Scientist: The target is the type VI secretion system tip protein VgrG, from Gammaproteobacteria.

Target sequence: MDVPVLNFDHSHHKLKIRGLQSPVDVYVVVVLTFEGREQLSTPFRYDIQFTSTDKAIAPESVLMQDGAFSLTAPPVQGMPVQTALRTLHGVITSFKHLSSSQDEARYEVRLEPRMALLTRSRQNAIYQNLTVPQIVEKILRERHQMRGQDFVFNLKSAYPSREQVMQYGEDDLTFVSRLLSEVGIWFRFATDARLKISRAGLFRPMKLSSFMTTRAATSAG

Starting minibinder: GTEDLERIVAIFEKVLAVDPNNNYSLTEIVPDEDGELVTLTVSKDKDFPNGLGVVVVITDEDGDEDVQHYSRLLAEEYLEYLQEELRELRRQ

Colleague: Every structure and outcome here is a computational prediction, not a laboratory measurement.

Scientist: With the starting design as the reference, what does Y78R+Y81E do?

Colleague: It ranks worse. Both tyrosines sit in the binder's second helix, Y78 against target G148, Q149 and L195, and Y81 against Q149. With charges replacing both rings, no reliable binding arrangement emerges. Lost aromatic packing is a plausible cause, though neither mutation can be singled out.

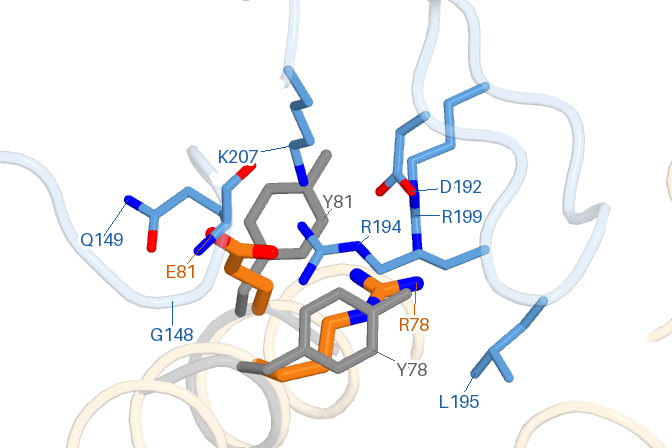
Y78R+Y81E laid onto the earlier pose near target G148, Q149 and L195, with old side chains gray, new ones orange and target residues blue. These views use one predicted model apiece and draw its polar contacts as dashes; only those that persist from model to model count as bonds in the text.

Scientist: And Y81H alone?

Colleague: The modelled interface deteriorates sharply, and the binder's placement becomes uncertain. Histidine's smaller, more polar ring may cover target Q149 less well than tyrosine's. The contacts don't explain why this fares worse than the double mutation.

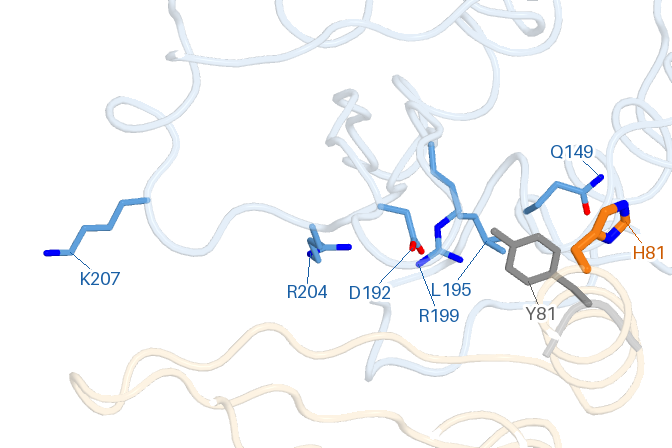
Y81H near target Q149, L195 and R199.

Scientist: What about S71K+Y78W?

Colleague: It underperforms badly in silico, with no dependable pose. Binder S71, in the loop before the second helix, hydrogen-bonds to target E137. Lysine complements that charge but may be too long, while tryptophan may crowd the space at 78. Either could be responsible.

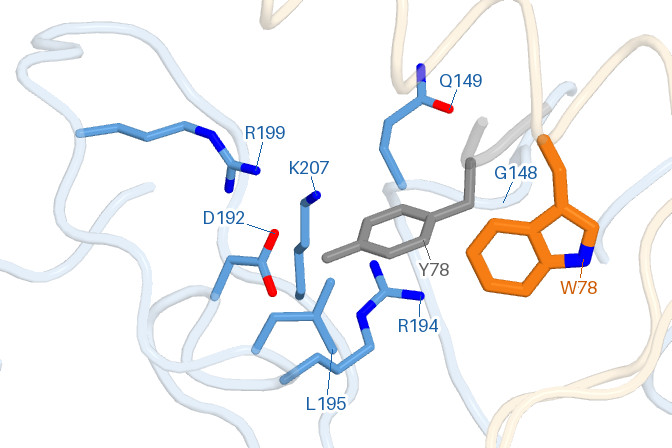
Y78W laid onto the earlier pose near target G148, Q149 and L195.

Scientist: How does Y78F fare?

Colleague: Predicted affinity rises, making this the reference. Phenylalanine keeps the packing against target G148, Q149 and L195 and adds R199. Only the hydroxyl is gone, which suggests this spot prefers a plain nonpolar ring.

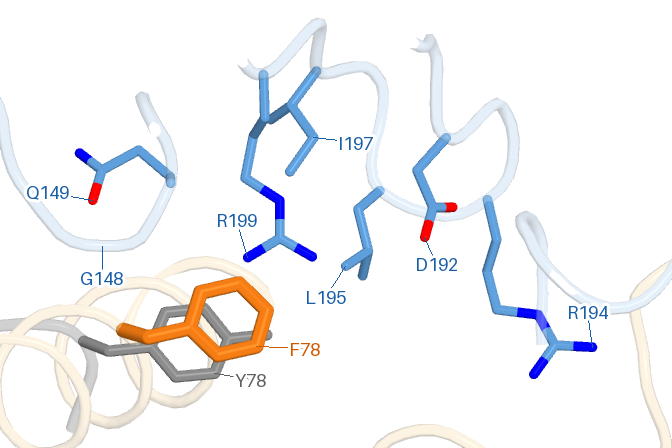
Y78F near target G148, Q149, L195 and R199.

Scientist: What happens with N50D?

Colleague: The modelled interface improves, and the mutation is carried forward. In a binder loop, asparagine touches target P133, A158 and Y159 and hydrogen-bonds to the backbone of S157 and Y159. Aspartate keeps the Y159 contacts and trades the others for packing and a hydrogen bond with T131, whose hydroxyl may suit a charged acceptor. Binder E33 also gains contact with target R194.

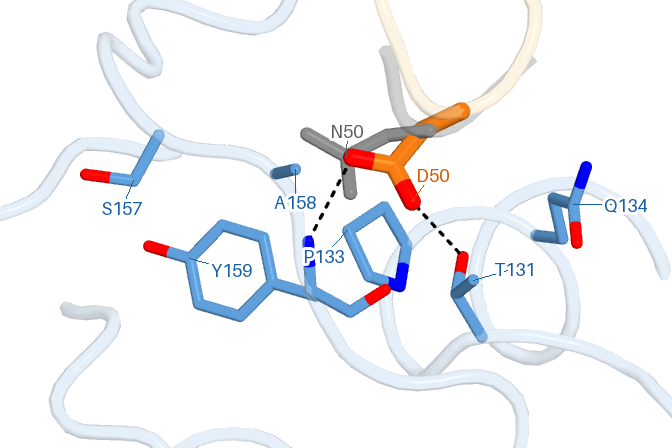
N50D near target T131, P133, S157 and Y159.

Scientist: And L52Y+E77D?

Colleague: That ranks better and becomes the reference. At loop position 52, leucine touches only target F153. Tyrosine also reaches P133 and L155, and hydrogen-bonds to E137 and the P133 backbone. In the second helix, the shorter D77 keeps the salt bridge to target R141 but loses the one to R147. The pose shifts, with binder D50 leaving target T131 for a backbone hydrogen bond with Q134. The tyrosine looks useful, but its contribution isn't isolated.

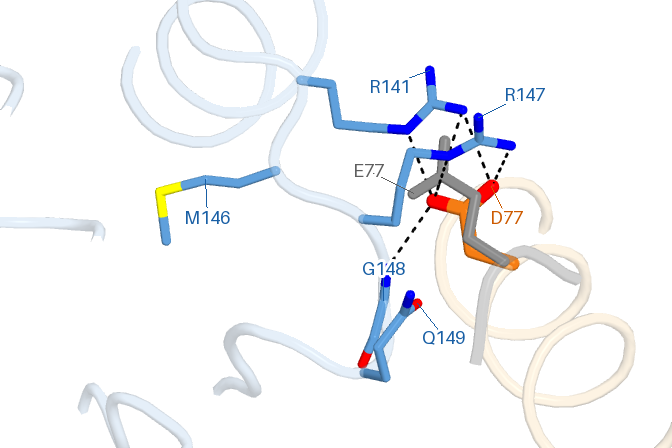
E77D near target R141, R147 and G148.

Scientist: What does D77E+F78Y give?

Colleague: Predicted affinity falls steeply. Restoring these starting residues recovers the salt bridge to target R147, and the ring at 78 exchanges Q149 for L195 and R199. But the binder shifts, Y52 loses target P133 and F153, and D50 loses Q134. An extra salt bridge apparently cannot make up for the disturbed loop.

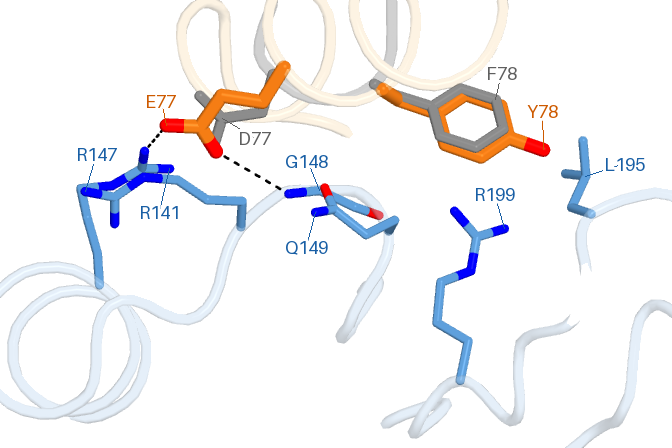
D77E+F78Y near target R141, R147, G148 and L195.

Scientist: How about P49S?

Colleague: It is predicted to be damaging. The loop proline rests against target A158, whereas serine finds no lasting partner. Binder F78 gains target L195, but D50 and Y52 lose Q134 and P133, respectively. Proline's rigidity may hold those neighbours in position.

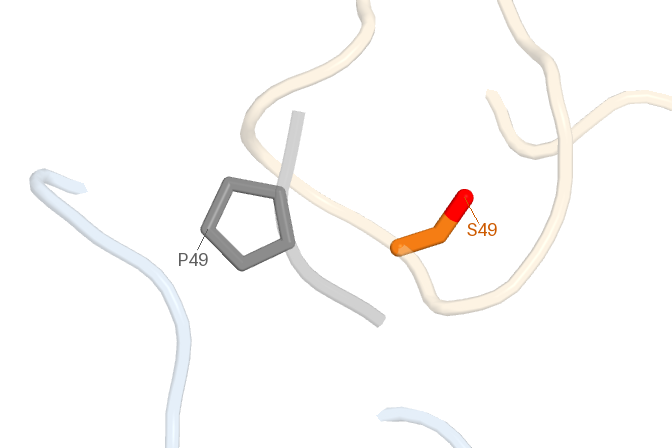
P49S, with the old binder laid onto the new pose and no target residue close enough to draw.

Scientist: What comes of P31A+Y70W?

Colleague: It ranks far worse, and the binder has no convincing placement. P31, in its first strand, has no stable target contact in the reference, while Y70, in the fourth, lies against target V152. Tryptophan may be too bulky there, or losing proline may loosen the strand.

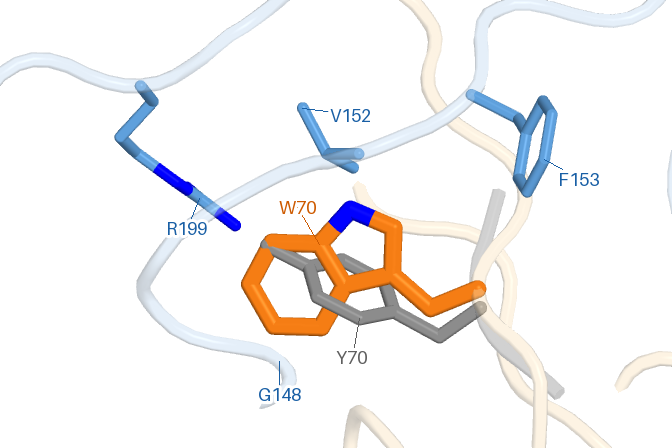
Y70W laid onto the earlier pose near target V152 and F153.

Scientist: And P31Y+E33D?

Colleague: The pair is predicted to be tolerated, ranking about level, so the reference stays. Tyrosine at 31 makes no lasting contact either. In the nearby loop, E33 sits close to the like-charged target D192, whereas D33 touches K196 and I197 and hydrogen-bonds to the S198 backbone. Any gain may be offset by binder D50 losing Q134 and Y52 losing P133.

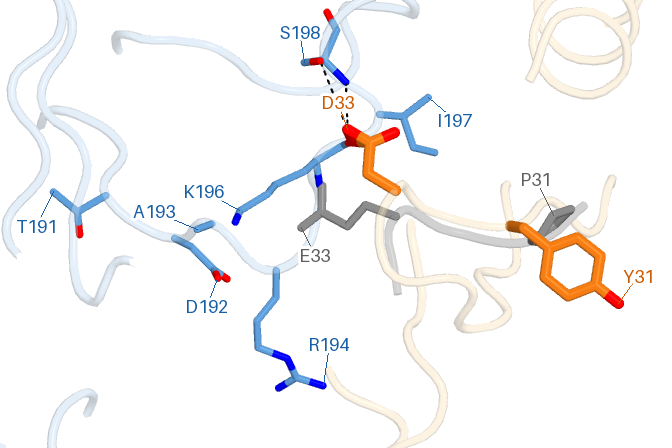
P31Y+E33D near target D192, K196, I197 and S198.

Scientist: What about Y52Q+Q68L?

Colleague: It underperforms in silico. Leucine at 68, in the fourth strand, meets target V152 just as glutamine does. Glutamine at 52, however, keeps none of the tyrosine's packing or hydrogen bonds. The pose moves and binder D50 loses target Q134. The missing ring is the likelier cause, though the mutations come together.

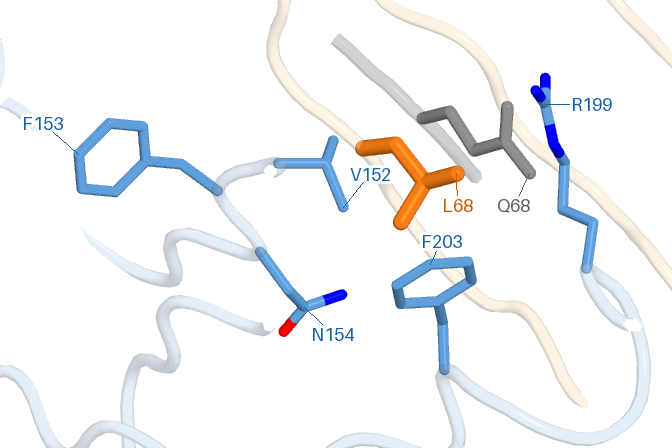
Q68L near target V152, F153 and N154.

Scientist: How does D32E do?

Colleague: The modelled interface deteriorates severely. Binder D32, in the first strand, only grazes target R194, and glutamate holds no consistent contact. The binder shifts, separating D50 from target Q134, and Y52 from P133 and F153. The local contacts don't explain so large an effect from one methylene.

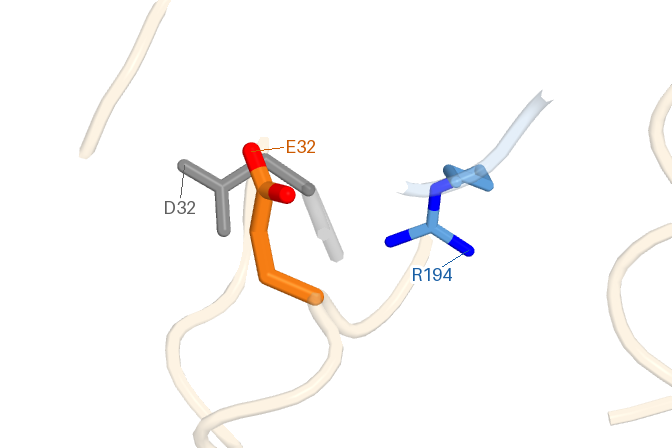
D32E near target R194.

Scientist: And G53P+L73W?

Colleague: It outperforms the reference in silico and replaces it. Neither residue at loop position 53 has a steady target contact, though proline may stiffen the backbone beside Y52. In the second helix, tryptophan lies against target R141 as leucine does, offering a broad aromatic face that suits arginine. Binder V67 also gains packing with target N154. Either mutation could supply the benefit.

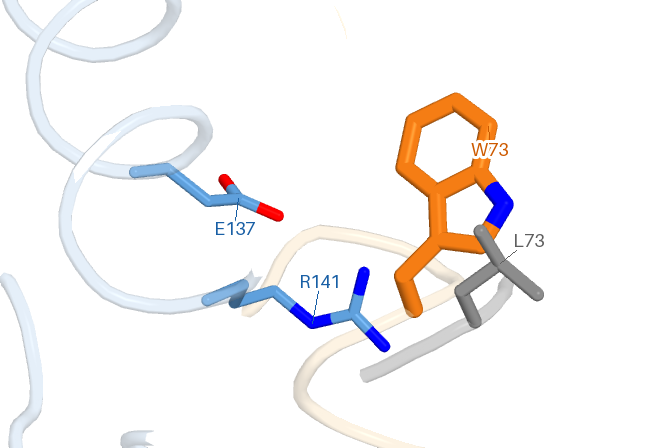
L73W near target E137 and R141.

Scientist: What does L74D do?

Colleague: Predicted affinity drops sharply, and no trustworthy pose remains. From the second helix, L74 nestles among target E137, R141, G148, F151 and F153. Aspartate probably sacrifices hydrophobic packing while forcing a charge beside two phenylalanines and a glutamate.

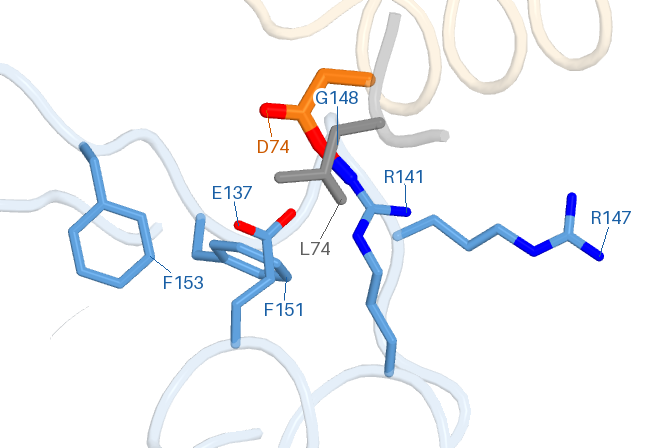
L74D near target E137, R141, F151 and F153.

Scientist: And L74E?

Colleague: It too ranks far worse, without a settled pose. Extra length doesn't rescue an acid here, even with target R141 nearby, suggesting that this pocket needs a nonpolar occupant.

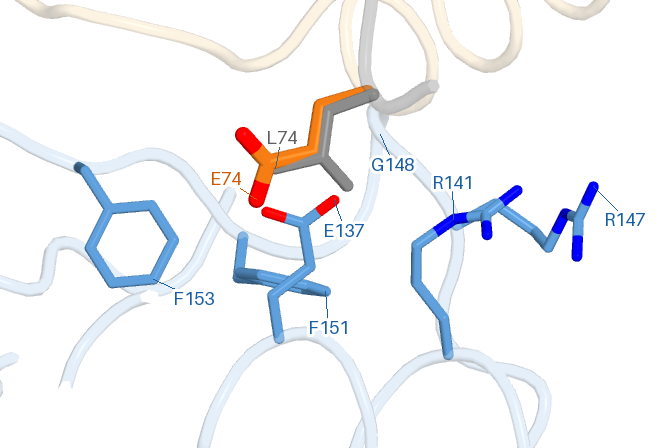
L74E laid onto the earlier pose near target E137, R141, F151 and F153.

Scientist: Which design is best overall?

Colleague: The one carrying N50D+L52Y+G53P+L73W+E77D+Y78F. It ranks far better than the start, with a confidently predicted interface.

Final sequence: GTEDLERIVAIFEKVLAVDPNNNYSLTEIVPDEDGELVTLTVSKDKDFPDGYPVVVVITDEDGDEDVQHYSRWLAEDFLEYLQEELRELRRQ

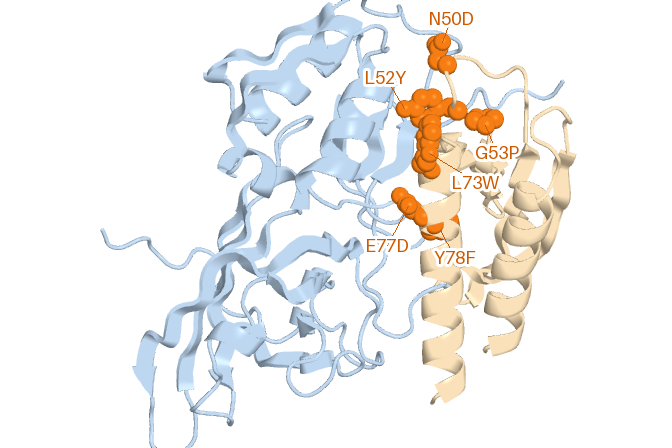
The final complex, with the target pale blue, the binder pale orange and side chains that differ from the start as orange spheres.

Scientist: So what does this target want from a binder?

Colleague: The predictions favor a helix, a loop and a strand working together. On the binder's second helix, they favor leucine at 74 against target F151 and F153, phenylalanine at 78 over G148 and Q149, and tyrosine at 81 against Q149, I197 and F203. W73 and D77 engage target R141 through packing and a salt bridge, though each arrives with another mutation.

In the binder's loop, they favor proline at 49, aspartate at 50 near target T131 and Q134, and probably tyrosine at 52, which packs against P133, F153 and L155 while hydrogen-bonding to E137. Along the fourth strand, binder H69 pairs backbone to backbone with target F153, Q68 and Y70 cover V152, and the adjoining S71 bonds to E137.

The predictions argue against acids at 74, histidine at 81, serine at 49 and glutamate at 32. Tryptophan at 70 or 78 is suspect, though seen only in pairs. They also caution against gaining a local contact at the cost of the loop's hold on target P133 and Q134.